The target is a porin domain-containing protein from the gill symbiont of Solemya velum, possibly a single domain of it. Its binding site lies mostly across the strands, with some loop residues at the edges.

Target sequence: MGDGDDKLLVTAGYTMNNVTVAGLYQEYEDDKTALLSVGVAMGNNNFVVKYGQTDWRDGYPTSTVWGIGAEHKLSKRSTAYIGYATSDDMYDDGKSTFSAGMIHNF

Starting nanobody, numbered sequentially like the target: EVQLVESGGGLVQPGGSLRLSCAASGVTSSPILMGWFRQAPGKGREFVATHFSLYSRDRTNYADSVKGRFTISRDNAGNSVYLQMNSLRAEDTAVYYCLFFLDSFSARDILKSYWGQGTQVTVSS

Backbone model:
């Protein structure tokens, strides 16, 4: 129902050769959020950059999120990764997250 | 491997209530979005409700047709999402699917969606 309070969620992903691009866009009421992630595979490594932005109602400052990360194949079924993301939001001071982990595919 | 299992569907009379649950396994990061979609026979899959977590803010979104009757919620660990459905109507009859949307620094889960198998909800006299 579009009374100027649109409700929409769109996602898409595309892989071409060694590059993967994925995005998400959401509108809810007066808030609009867009996320974009780009990954580039180089041998056993994959490098990721992420960007997101939310435009809030009534001229409040735009919130942003940035991220950068890397992952390394340890074997056919095991991958280790690290990442760093930082964000700015109108209700919280900036927020930073460091991630590290391992994925096992059995 | 990420797996989602829905439960809580069934047969209910108009005006009745059901609570759907969706539990995830294999999740290594908190989903940025969890939600419920439904598909009636012969129709496409339609949006019902989502819970979106980004920028330290949680937001819930509902389709106009269910607003005020359905409530989405999650557990604190983020591995389960729920849909409380009240005042059910015949047009709510559908297979309900849960969705988790993950975004991590692993190539597996870069803005990656995972769907459950579906649970049938039938609203009939």
């Amino acid at each position: 129902m579009g009374d100027g309070d649109d409700k929409l969620l769109v996602t898409a992903g595309y892989t071409m050769n060694n590059v993967t691009v994925a995005g998400l866009y959401q509108e809810y009421e007066d808030d609009k959020t867009a996320l974009l992630s780009v990954g580039v595979a180089m041998g056993n490594n994959n490098f990721v950059v992420k960007y997101g932005q939310t435009d809030w109602r009534d001229g409040y400052p735009t919130s942003t999120v940035w991220g950068i990360g890397a992952e390394h194949k340890l074997s056919k079924r095991s991958t280790a990764y690290i990442g760093y993301a930082t964000s700015d939001d109108m209700y919280d001071d900036g927020k930073s997250t460091f991630s590290a982990g391992m994925i096992h595919n059995f | 491997e990420v797996q989602l299992v829905e439960s809580g569907g069934g047969l209910v009379q108009p005006g009745g209530s059901l609570r759907l649950s969706c539990a995830a396994s294999g999740v290594t990061s908190s989903p940025i979005l969890m939600g419920w979609f439904r598909q009636a026979p012969g129709k496409g899959r339609e949006f019902v409700a989502t819970h979106f977590s980004l920028y330290s803010r949680d937001r819930t979104n509902y389709a106009d047709s269910v607003k005020g009757r359905f409530t989405i919620s999650r557990d604190n660990a983020g591995n389960s999402v729920y849909l409380q459905m009240n005042s059910l109507r015949a047009e709510d009859t559908a297979v309900y699917y849960c969705l988790f949307f993950l975004d991590s620094f692993s190539a597996r889960d870069i803005l990656k969606s995972y769907w459950g198998q579906g649970t049938q909800v039938t609203v009939s006299s």

All structures and effects came from computation, and none was tested by experiment. Each candidate carried swaps in the binder and was compared with the template, the best design up to that point.

The first candidate, F52L/I110P/L111F, had a negative predicted effect. In the template, Phe52 of CDR2 lay against target Gln26 and Thr33. In CDR3, Ile110 touched target Val48, and Leu111 covered target Ala22, Gly23 and Leu35. The candidate had no reliable pose, so backbone strain from proline is only one possible cause.

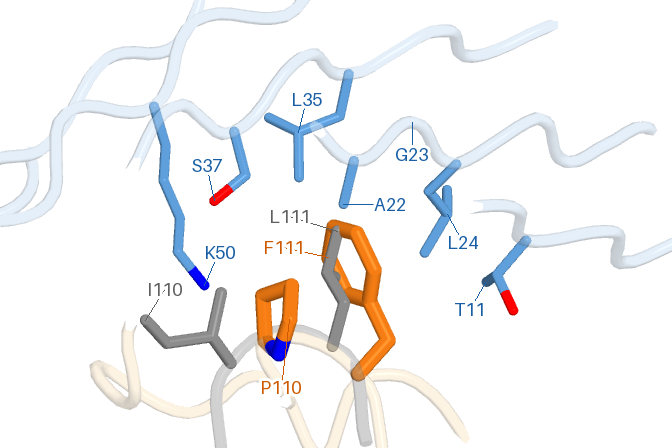
L111F and I110P near target Ala22, Gly23 and Leu35, with old side chains gray, new ones orange and target residues blue. Only one of the repeated predictions is pictured each time, with dashes for its possible hydrogen bonds; a bond that most other predictions lack is treated as absent in the text.

For I32D/F52W/Y55L, the predicted effect was negative, and no dependable pose emerged. Ile32 in CDR1 had grazed target Leu24 and Leu35, poor neighbors for a charge. Tyr55 in CDR2 had hydrogen-bonded to the backbone of target Gly52 and Gln53 while resting on Ser63 through Val65. Leucine lacks both its ring and its hydroxyl.

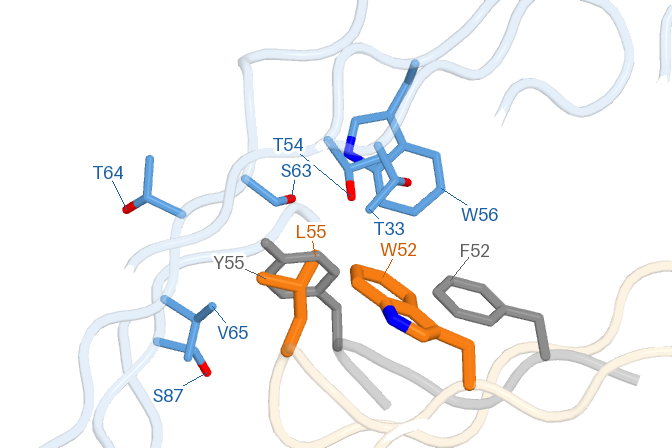
Y55L and F52W near target Thr33, Thr54 and Val65.

L54Y/S56N, both in CDR2, made essentially no predicted difference and was not kept. Tyr54 retained leucine's contact with target Leu35 and added Val65, but Asn56 gave up serine's hydrogen bond to target Asp92 and only brushed Lys95. Gains and losses may have cancelled.

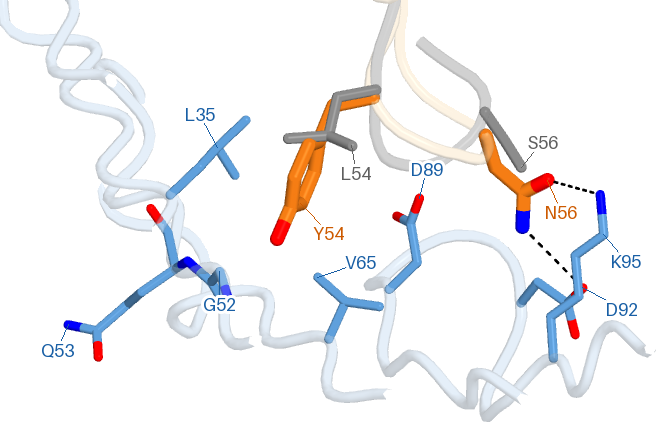
L54Y and S56N near target Leu35, Val65 and Asp92.

With L54W/S106Y came a negative predicted effect. Leu54 had rested on target Leu35, and Ser106 in CDR3 had hydrogen-bonded to target Glu71 beside Tyr81. Either large ring might have crowded its site, but the pose was too uncertain to tell.

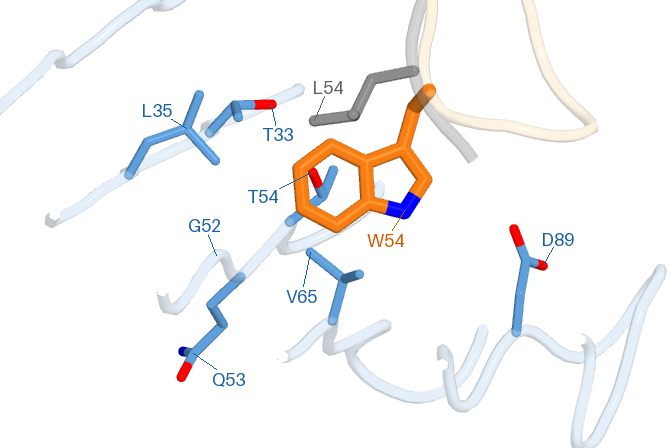
L54W near target Leu35 and Val65.

The predicted effect of F52Y/F105Y/L111Y was negative, with no trustworthy pose. Phe105 in CDR3 had lain over target Gly67, Gly69 and Gly83, where the absence of side chains leaves room for a ring. Each swap added a hydroxyl, which is costly to bury without a partner.

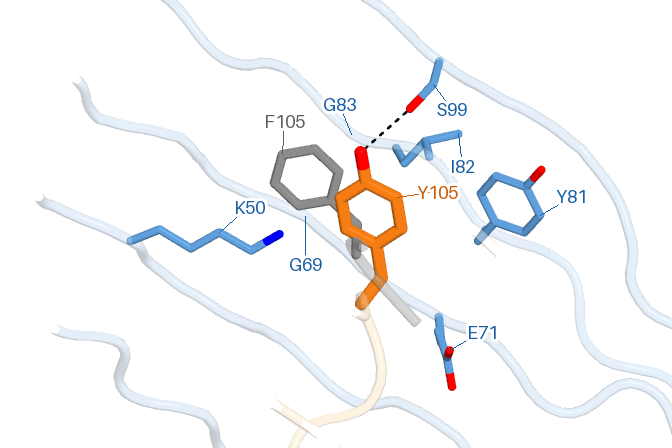
F105Y near target Lys50, Gly69 and Gly83.

I110M/S113V, in CDR3, had a positive predicted effect and became the template. Where isoleucine had touched only target Val48, the longer, flexible Met110 also reached Thr20, Ser37 and Val38. Position 113 had no steady contact before or after. This points to methionine, although the swaps were not separated and new hydrogen bonds also appeared in CDR1 and CDR2.

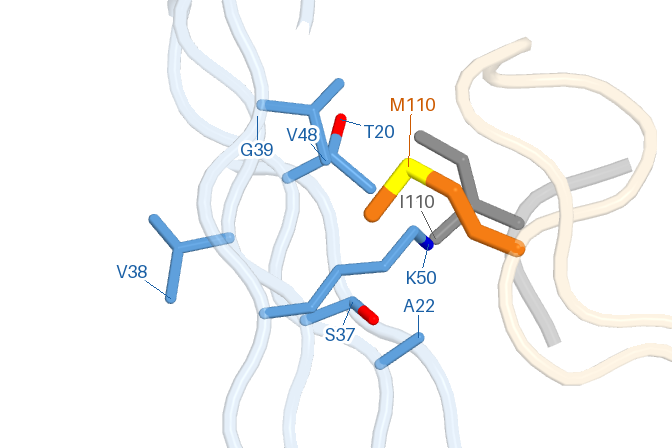
I110M near target Thr20, Ser37, Val38 and Val48.

For F52E/L54Y, the predicted effect was strongly negative, and the pose was unresolved. In this template, Phe52 met target Trp56, and Leu54 met target Leu35 and Val65. Since Tyr54 had been tolerated earlier, trading the ring at 52 for a charge is the likelier cause.

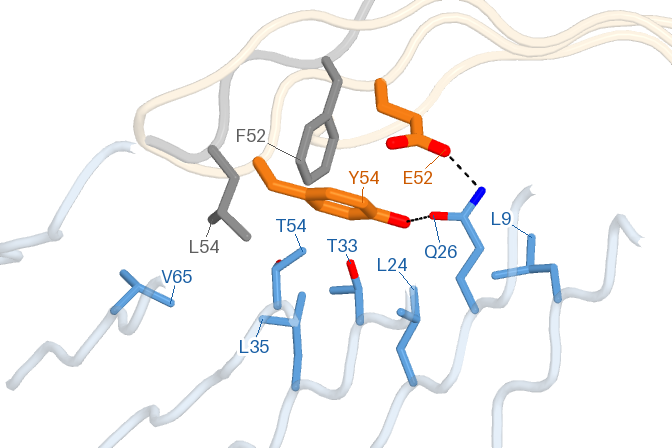
L54Y and F52E near target Gln26, Leu35 and Val65.

Y55V/R57Y/S106Y gave a strongly negative predicted effect and no credible pose. The swaps removed side chains with specific polar partners: Tyr55 had hydrogen-bonded to target Thr54, Arg57 in CDR2 had formed a salt bridge with target Asp93, and Ser106 had bonded to target Glu71. Their separate costs are unknown.

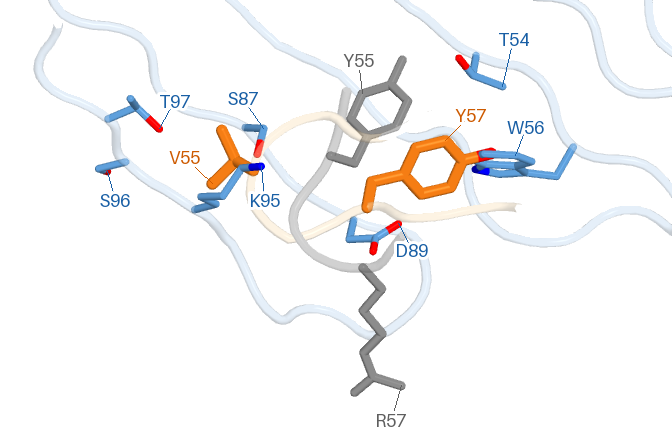
Y55V and R57Y, laid onto the template's pose, near target Thr54, Trp56 and Asp89.

The predicted effect of R59I/F101A/A107V was strongly positive, making it the template. In CDR3, Val107 kept the backbone hydrogen bond to target Glu71 and added contact with Asn46. Yet Ile59 in CDR2, while still on target Trp56, lost arginine's salt bridge to Asp89. Ala101 in CDR3 merely grazed target Leu24, where phenylalanine had covered Thr11 and Leu24. Binder Leu33, Thr50 and Phe52 gained contacts, suggesting some resettling, but the contacts do not fully explain so large a gain.

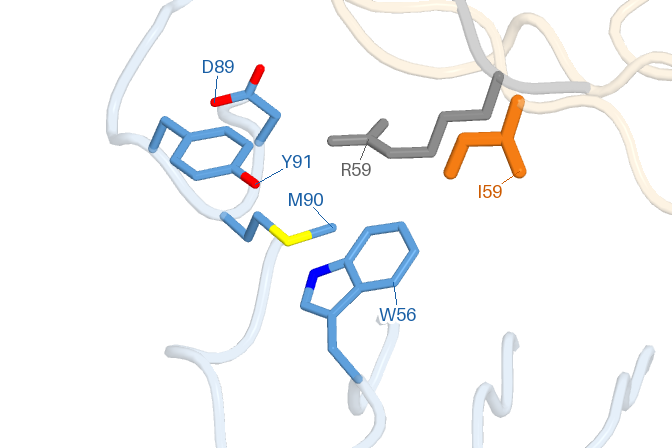
R59I near target Trp56 and Asp89.

T28H/Y55W was neutral in the prediction, and the template stayed. His28 in CDR1 kept the backbone hydrogen bond to target Tyr81 and reached Ile103, but lost threonine's side-chain bond. Trp55 preserved much of tyrosine's footprint and a hydrogen bond to target Thr54, suggesting that another large polar aromatic can serve here.

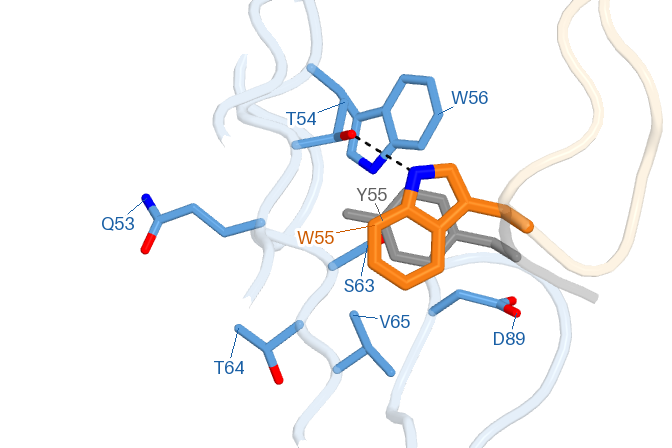
Y55W near target Thr54, Trp56, Ser63 and Asp89.

Y55I/L111A had a strongly negative predicted effect, with no convincing pose. Isoleucine cannot reproduce the hydrogen bonds of Tyr55 to target Thr54, and alanine is probably too short to cover the patch that Leu111 occupied on target Ala22, Gly23, Leu24, Leu35 and Leu36.

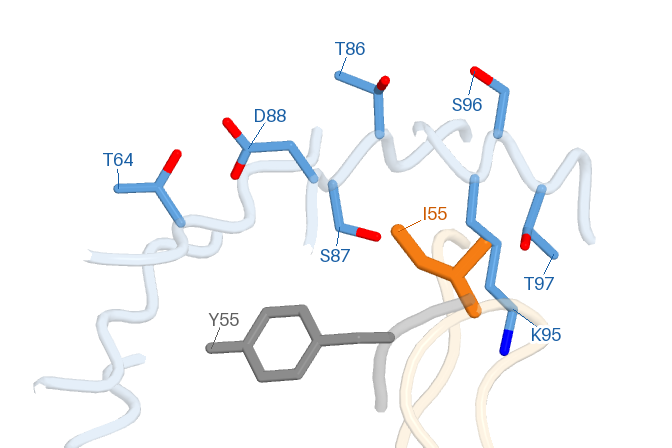
Y55I, laid onto the template's pose, near target Thr64, Ser87 and Lys95.

For I59R/A101I, the predicted effect was positive, and both swaps were carried forward. Restoring Arg59 recovered the salt bridge to target Asp89 while retaining contact with Trp56. Ile101 settled against target Leu9 and Leu24, a greasy pair that alanine had scarcely reached. Either or both may have helped.

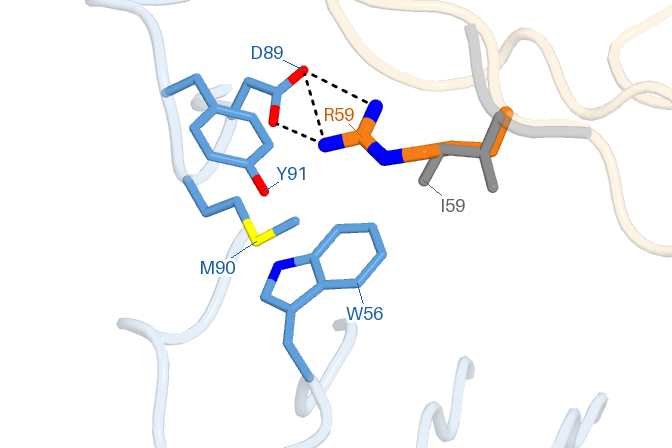
I59R near target Trp56 and Asp89.

A strongly negative predicted effect followed V107A/L111F. Ala107 kept the backbone bond to target Glu71 but lost valine's contact, by then with Thr20. Phe111 touched the same target residues as leucine, while binder Phe47 and Thr50 lost contacts with target Asp6 and Lys7, respectively. The ring may have fitted less well, though the contacts hardly account for the size of the drop.

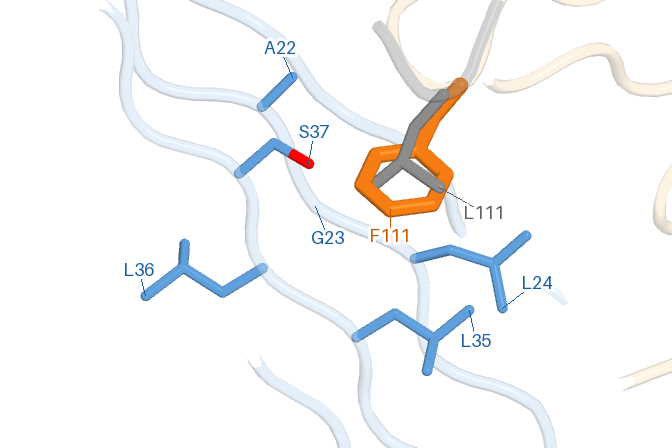
L111F near target Ala22, Gly23, Leu24 and Leu35.

T50W/R59L, in CDR2, had a negative predicted effect. Trp50 reached target Leu8, Leu9 and Gln26 but sacrificed threonine's hydrogen bond to Lys7. Leu59 made no steady contact, whereas arginine had engaged target Trp56 and Asp89. The added bulk apparently did not repay these losses.

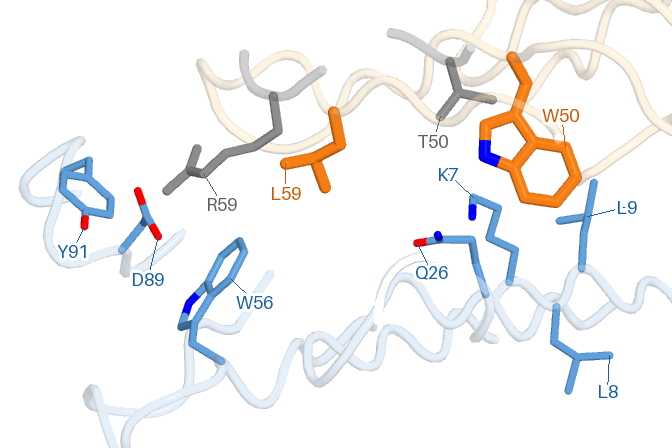
T50W and R59L near target Lys7, Leu9, Trp56 and Asp89.

For V107H/R108Y, in CDR3, the predicted effect was strongly negative. The pose shifted, and His107 exchanged valine's contacts with target Thr20 and Glu71 for Lys50 and Tyr81. Tyr108 added target Glu71 and Tyr81 to arginine's contact with Ile103, but binder Thr28 lost its hydrogen bonds to Tyr81. The rings may have forced a poorer fit.

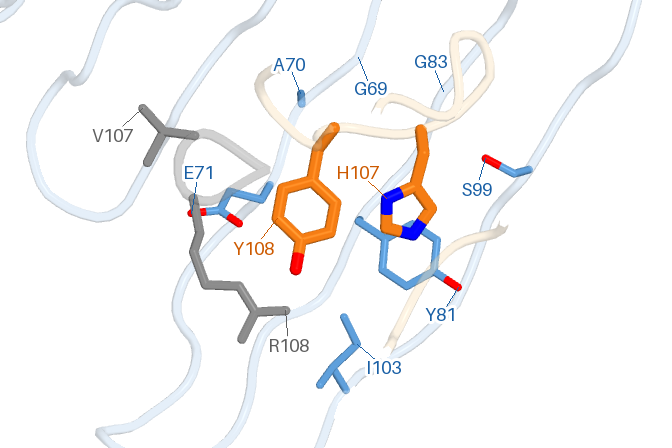
R108Y and V107H, with the old binder laid onto the new pose, near target Glu71, Tyr81 and Ile103.

The predicted effect of S29L/F105W was strongly negative. Position 29 in CDR1 only skimmed target Tyr81 with either residue. Trp105 stayed over the target's glycines and gained Tyr84 but lost Ile82 and Ser99, and binder Thr28 lost its backbone bond to target Tyr81. The larger ring may have displaced the binder, though it was not tested alone.

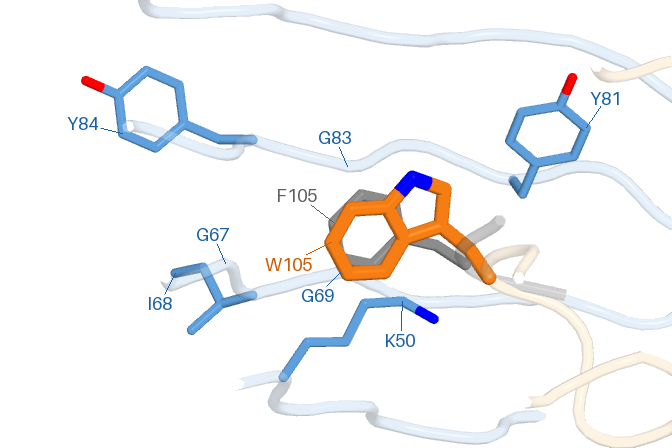
F105W near target Gly67, Gly69, Tyr81 and Gly83.

The best design overall came from I59R/A101I and differed from the start by F101I/A107V/I110M/S113V, all in CDR3. It was predicted to be far better than the start, with a confidently modelled interface in which Val113 touched target Thr11.

Final sequence: EVQLVESGGGLVQPGGSLRLSCAASGVTSSPILMGWFRQAPGKGREFVATHFSLYSRDRTNYADSVKGRFTISRDNAGNSVYLQMNSLRAEDTAVYYCLFILDSFSVRDMLKVYWGQGTQVTVSS

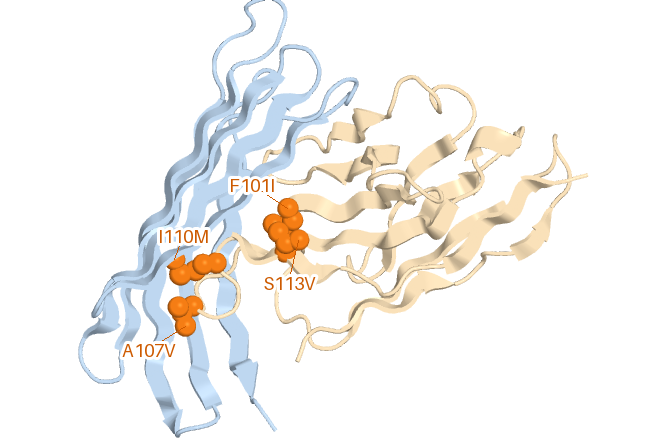
The whole final complex, with the target pale blue, the binder pale orange and side chains that differ from the start as orange spheres.

The predictions favored a CDR3 that covered the target's strands with well-sized hydrophobic side chains: Phe105 over target Gly67, Gly69 and Gly83, Leu111 over Ala22 and Gly23, Ile101 on Leu9 and Leu24, and Val107 and Met110 around Thr20. Polar anchors accompanied these, with binder Asp103 paired to target Lys50, Ser106 to Glu71 and Thr50 to Lys7. In CDR2, the predictions favored Phe52 and a hydrogen-bonding aromatic at 55, tyrosine or tryptophan, against target Thr54. Arg59 suited target Trp56 and Asp89, although its salt bridge was not essential. Because swaps came in groups, the warnings are tentative, but the predictions went against aliphatic residues at 55, larger rings at 105, aromatics at 106, 107 and 111, and any tested replacement for Phe52 or Leu111.